User: The target is an output domain-containing protein from Nitrosopumilus, possibly just one domain of it.

Target sequence: MSESYDEYRELVAVAVEHALLVMGKLEFHKIQSVLHERYGITTANSLDNPEYLKNILRDYFGNSYQDILDTIYQVIDDKKDVKVIKDFLYVMGT

Starting minibinder, 65 residues: MKPIEFFTREELLRIMDEAADQQEAYLRENGIPPEETIHNPELRAFFANMRELLLEEAAREKAAQ

Folding the sequences together gives this model.
Amino acid sequence: MSESYDEYRELVAVAVEHALLVMGKLEFHKIQSVLHERYGITTANSLDNPEYLKNILRDYFGNSYQDILDTIYQVIDDKKDVKVIKDFLYVMGT
Amino acid sequence: MKPIEFFTREELLRIMDEAADQQEAYLRENGIPPEETIHNPELRAFFANMRELLLEEAAREKAAQ
């Protein structure tokens, strides 16, 4: 039984927001600010705009980007095979 | 049970924000620069464990209501 797109968007948003808060509150708010200023979005829209999110996170975190991805993978866990989430993760990992 | 299956998003963000406050307090109390977490995977793992304990505690409190 599949879940709605909105449920997947919420899962991905939580995963991204958690991974950023692991880095720190300053990092969380900085990424929100850059997403808003550059693209008019927030981390809540992460599923919809993986390329924008990837570019900002790679630029800001550099070599630590992989650790952010690992946290996102951990939170998403058994939903990683859902088509829309799998596509999101592919973009984030390439 | 995974946190996302037990908590709403709002509850999770509140708990994660509380954990971030504890992280900041730990860094301050130990004289660790705030940005060190970005570069130090062992420190991130330490804070991940702290988050796990907070989530377990919140889950027990919610289940007891």

Where is the site?

Reply: It is mostly helical, running from target E10 to H29 and taking in F61, S64, D67 and the loop residues D77 and D78. Every structure and binding outcome here is computed, with nothing measured.

User: Would binder edit I38T bind better or worse than the starting design?

Reply: Far worse, by prediction. I38, in helix 2, rests against target E27 and hydrogen-bonds through its backbone to S64. The variant cannot be placed reliably, perhaps because threonine offers too little nonpolar surface.

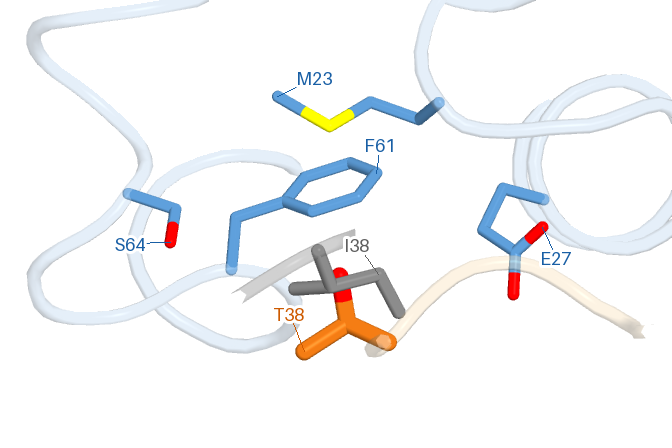
I38T overlaid on the earlier pose near target M23, E27, F61 and S64, with the old side chain gray, the new one orange and target residues blue. Dashes in these pictures mark polar contacts in a single prediction; the text follows the consensus of the predictions, so the two can differ.

User: So if I introduce I4V, does binding go down?

Reply: Yes, predicted binding drops sharply. I4, in the binder's opening loop, touches target L11. Valine is only a carbon smaller, yet no dependable pose emerges, so the contacts leave this unexplained.

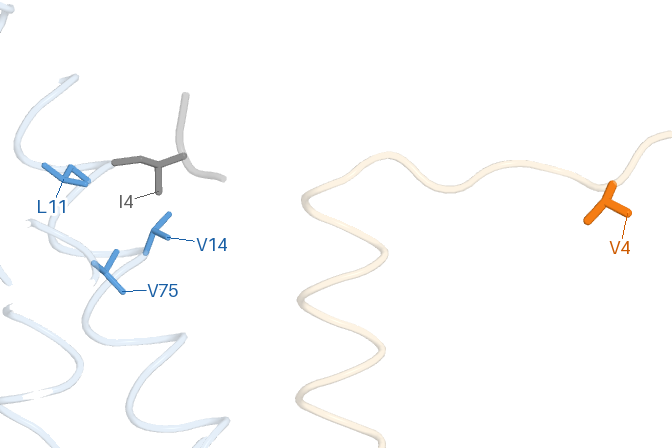
I4V overlaid on the earlier pose near target L11, V14 and V75.

User: I only have budget for improvements. Does A20R+I38F qualify?

Reply: It doesn't; predicted binding falls a long way. Binder A20, in helix 1, lies against target K25, which arginine might repel, while phenylalanine might crowd the spot beside E27. The pose is uncertain, and either edit could be responsible.

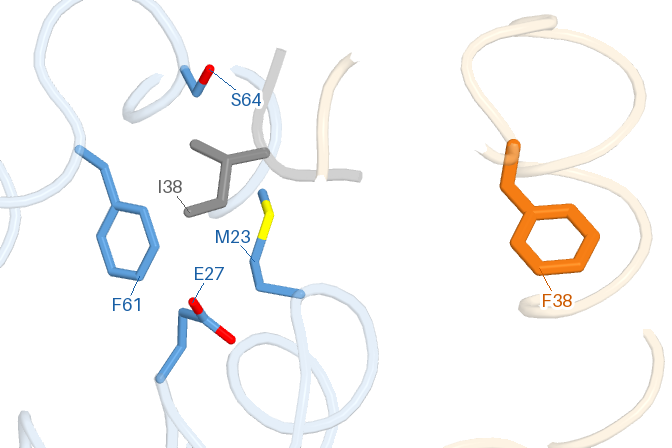
I38F overlaid on the earlier pose near target M23, E27, F61 and S64.

User: Does D17A+Q23N strengthen the binder's hold?

Reply: No, it is predicted to be much weaker. In helix 1, D17 forms a salt bridge with target K25, and Q23 hydrogen-bonds to the backbone of V22. Alanine cannot make that bridge and asparagine may not reach, but with no trustworthy pose, neither edit can be singled out.

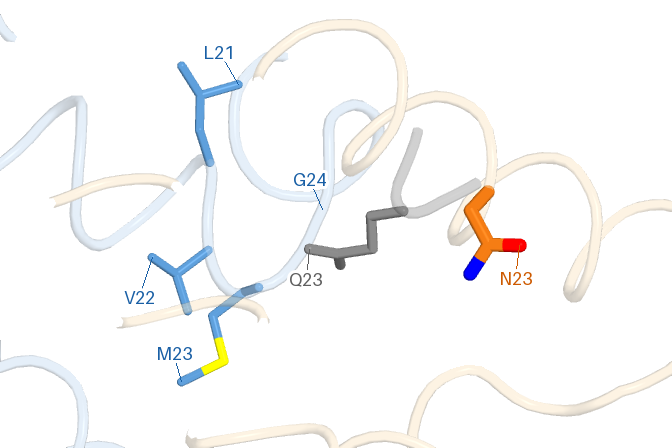
Q23N overlaid on the earlier pose near target L21, V22, M23 and G24.

User: Judge E24A: does binding drop?

Reply: Yes, steeply in the prediction. Binder E24, in helix 1, only grazes target K25, yet the variant has no settled placement. So faint a contact hardly explains it, though the negative charge may matter.

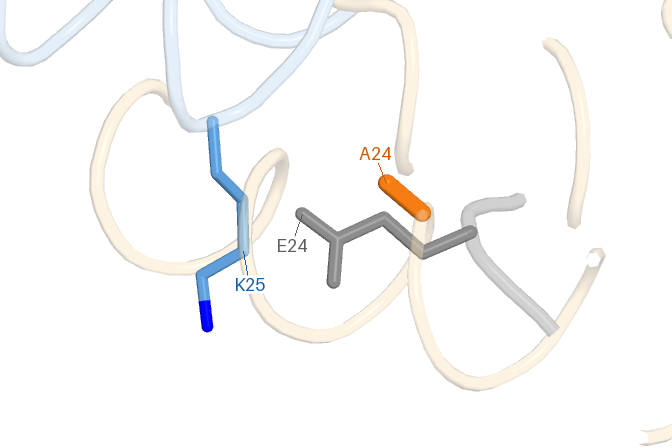
E24A overlaid on the earlier pose near target K25.

User: Would T37V bind better or worse?

Reply: Better, by prediction, and it becomes the current lead. This helix 2 position touches target M23 before and after. Valine replaces threonine's hydroxyl with a methyl, keeping the shape while probably suiting the nonpolar methionine better. Binder M16 also gains contact with target L21.

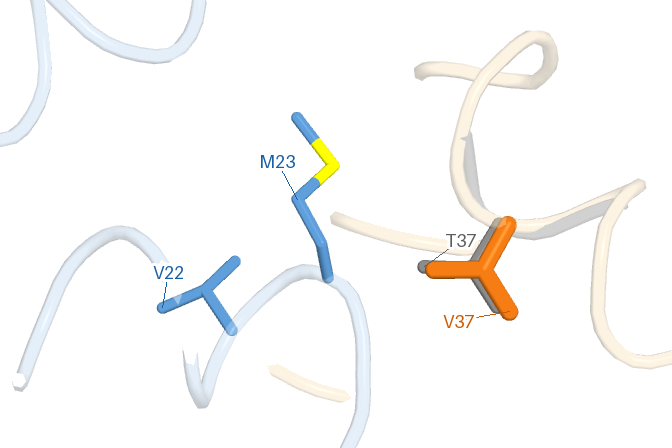
T37V near target V22 and M23.

User: If I add L12A to the current lead, does binding go down?

Reply: Yes, it is predicted to drop. Either side chain at this helix 1 position just brushes target V14. However, binder M16 loses target L21, and binder I38 loses the F61 contact it has in the current lead. Leucine may help hold these residues in position.

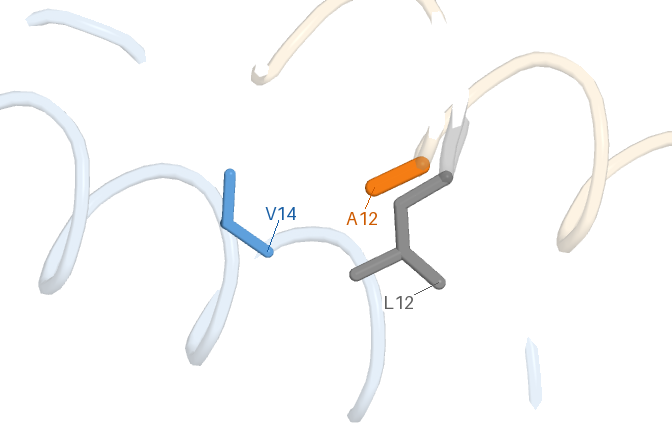
L12A near target V14.

User: Is I4M+E24I worth my budget?

Reply: No, expected binding is far lower. In the current lead, I4 meets target L11 and V14, and E24 skims K25. The edits lengthen the first side chain and remove the second's charge. No credible pose results, and their effects cannot be separated.

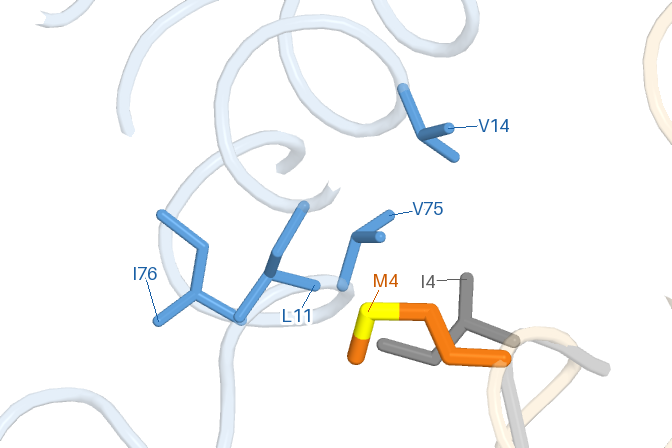
I4M overlaid on the earlier pose near target L11, V14, V75 and I76.

User: Does I38N strengthen the hold?

Reply: No, modelled binding gets much weaker. Asparagine keeps the backbone hydrogen bond to target S64 but trades E27 and F61 for M23, which binder V37 and R44 both lose. Together with I38T, this suggests that a smaller, polar side chain suits this spot poorly.

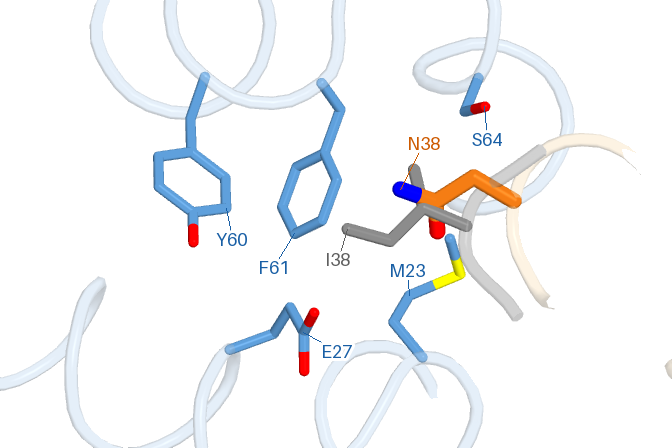
I38N near target M23, E27, Y60, F61 and S64.

User: Judge D17M: does binding drop?

Reply: No, predicted binding climbs greatly, and the current lead now carries T37V+D17M. Aspartate's salt bridge with target K25 gives way to methionine lying against L21, K25 and F28. A long, flexible nonpolar chain can cover leucine, phenylalanine and lysine's carbon stem. That apparently outweighs losing the bridge, along with binder K2's packing against target D77 and binder L13's against E17.

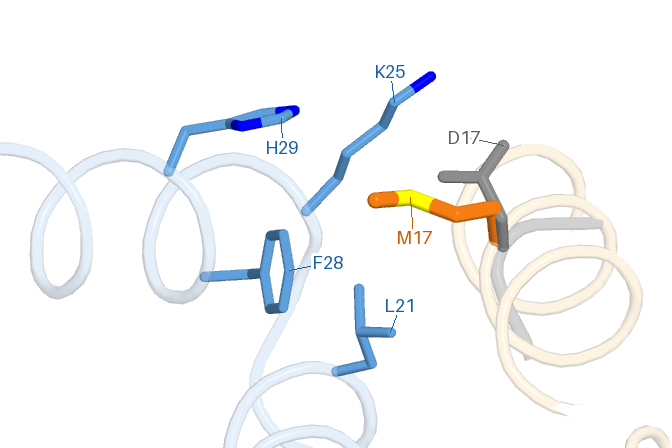
D17M near target L21, K25, F28 and H29.

User: Would E5Q bind better or worse than the current lead?

Reply: Worse, in the prediction. Binder E5, in the opening loop, has no consistent target contact in the current lead. Glutamine lightly touches target D78, and binder I4 gains V75. Removing a negative charge near an aspartate sounds helpful, so the contacts don't account for the decline.

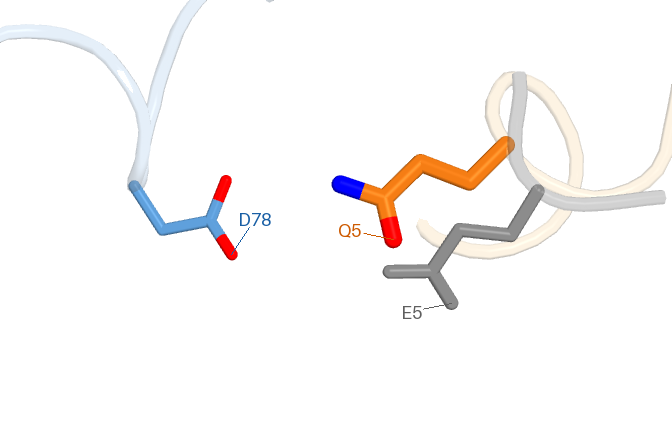
E5Q near target D78.

User: So if I introduce R9S+A20Y, does binding go down?

Reply: Yes, predicted binding plunges. Binder R9, in helix 1, lies along target E10 and V14 and forms a salt bridge with E17, while A20 sits lightly by L21 and K25. Serine lacks arginine's reach and charge, and tyrosine may be too bulky. The variant's placement is unreliable, and either could be the cause.

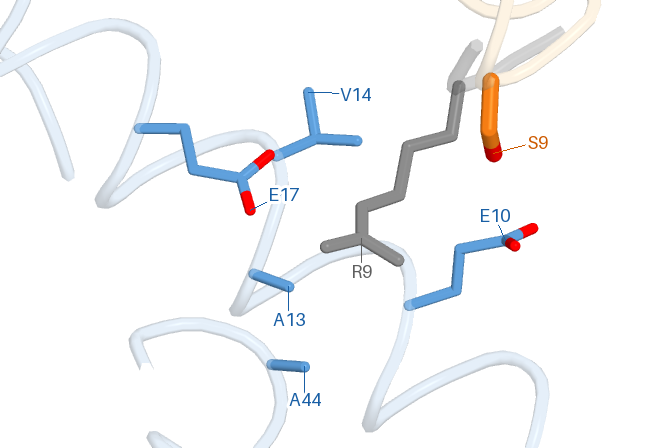
R9S overlaid on the earlier pose near target E10, A13, V14, E17 and A44.

User: Does L13K+R51K qualify as an improvement?

Reply: It doesn't; expected binding goes down. In helix 1, L13 rests on target F28, whereas lysine only skims E17, L21 and F28. In helix 3, K51 keeps arginine's contact with V22 and adds hydrogen bonds to the backbone of L21 and V22.

Elsewhere there are gains, including a salt bridge from binder R9 to target E10, but binder I38 loses E27 and S64, and R44 packs less against D67. Weaker nonpolar contact at F28 may contribute, though neither edit is tested alone.

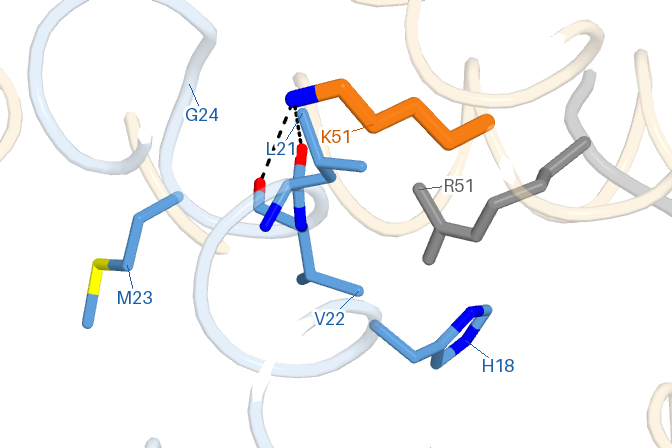
R51K near target H18, L21, V22, M23 and G24.

User: Does R44I strengthen the hold?

Reply: No, it is predicted to weaken greatly. Isoleucine at this helix 3 position still touches target M23 and D67 but cannot form arginine's salt bridge with D67. Binder M16 also loses target L21, and M17 loses K25. New contacts from binder L12 and R51 don't compensate, suggesting that the charge pair helps seat the whole binder.

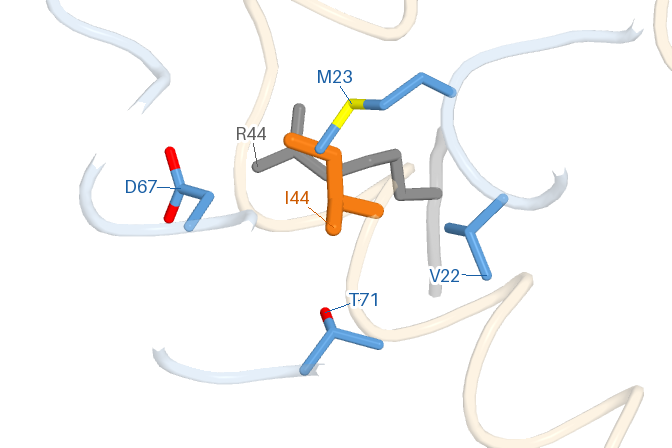
R44I near target V22, M23, D67 and T71.

User: Judge L12I: does binding drop?

Reply: Yes, by a wide predicted margin. Isoleucine meets target V14 more fully than leucine does and binder L13 regains E17, but binder K2 loses a salt bridge with D78. These contacts explain little. Since alanine also fares worse, leucine's particular shape may matter within the helix.

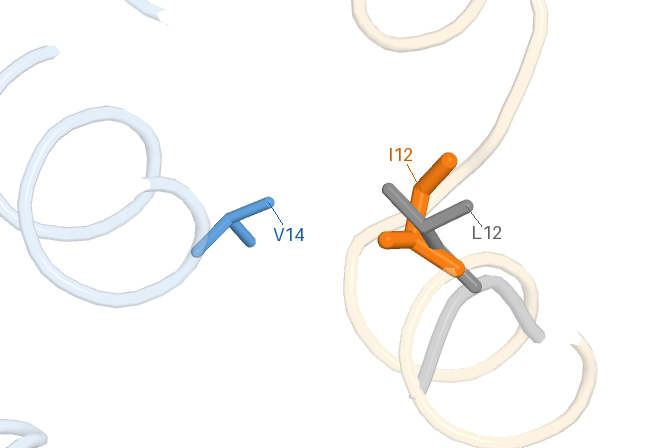
L12I near target V14.

User: Would I4V+M16N bind better or worse?

Reply: Better, by prediction, so it becomes the current lead. V4 keeps target L11 but gives up V14. In helix 1, N16 retains methionine's contacts with H18 and L21 and adds a hydrogen bond to H18, a natural partner for an amide. Binder L12, L13 and R51 gain packing against target V14, E17 and H18, respectively.

I4V alone fares badly in the starting design, but the background now differs and M16N is never tested alone, so the credit belongs to the pair.

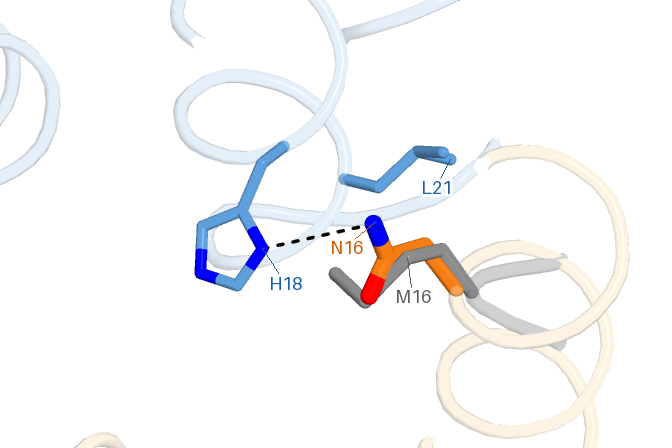
M16N near target H18 and L21.

User: Which design is best overall?

Reply: The one carrying I4V+M16N+D17M+T37V. It is predicted to bind far better than the start, with a confidently modelled interface.

Its sequence is: MKPVEFFTREELLRINMEAADQQEAYLRENGIPPEEVIHNPELRAFFANMRELLLEEAAREKAAQ

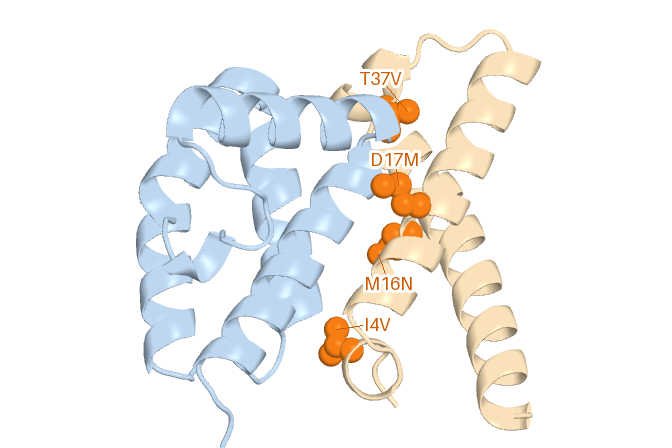
The whole final complex, with the target pale blue, the binder pale orange and side chains that differ from the start as orange spheres.

User: What does this target want from a binder?

Reply: The predictions favor nonpolar contacts bordered by charge pairs. Methionine at binder position 17 covers target L21, K25 and F28, with L13 also meeting F28. Binder V37 and I38 cover target M23, and I38 reaches F61. Binder R44 pairs with target D67. The best design also has salt bridges from binder R9 to E17, D21 to K25, and K2 to D77 and D78, though no trial isolates them. An amide at binder position 16 hydrogen-bonds to target H18, and is favored together with V4.

The predictions argue against small polar residues at binder position 38, losing the positive charge at 44, and replacing L12, E5 or E24, although those last three touch the target only modestly. Bulky residues at binder position 20 also look risky, but they are tested only alongside other edits.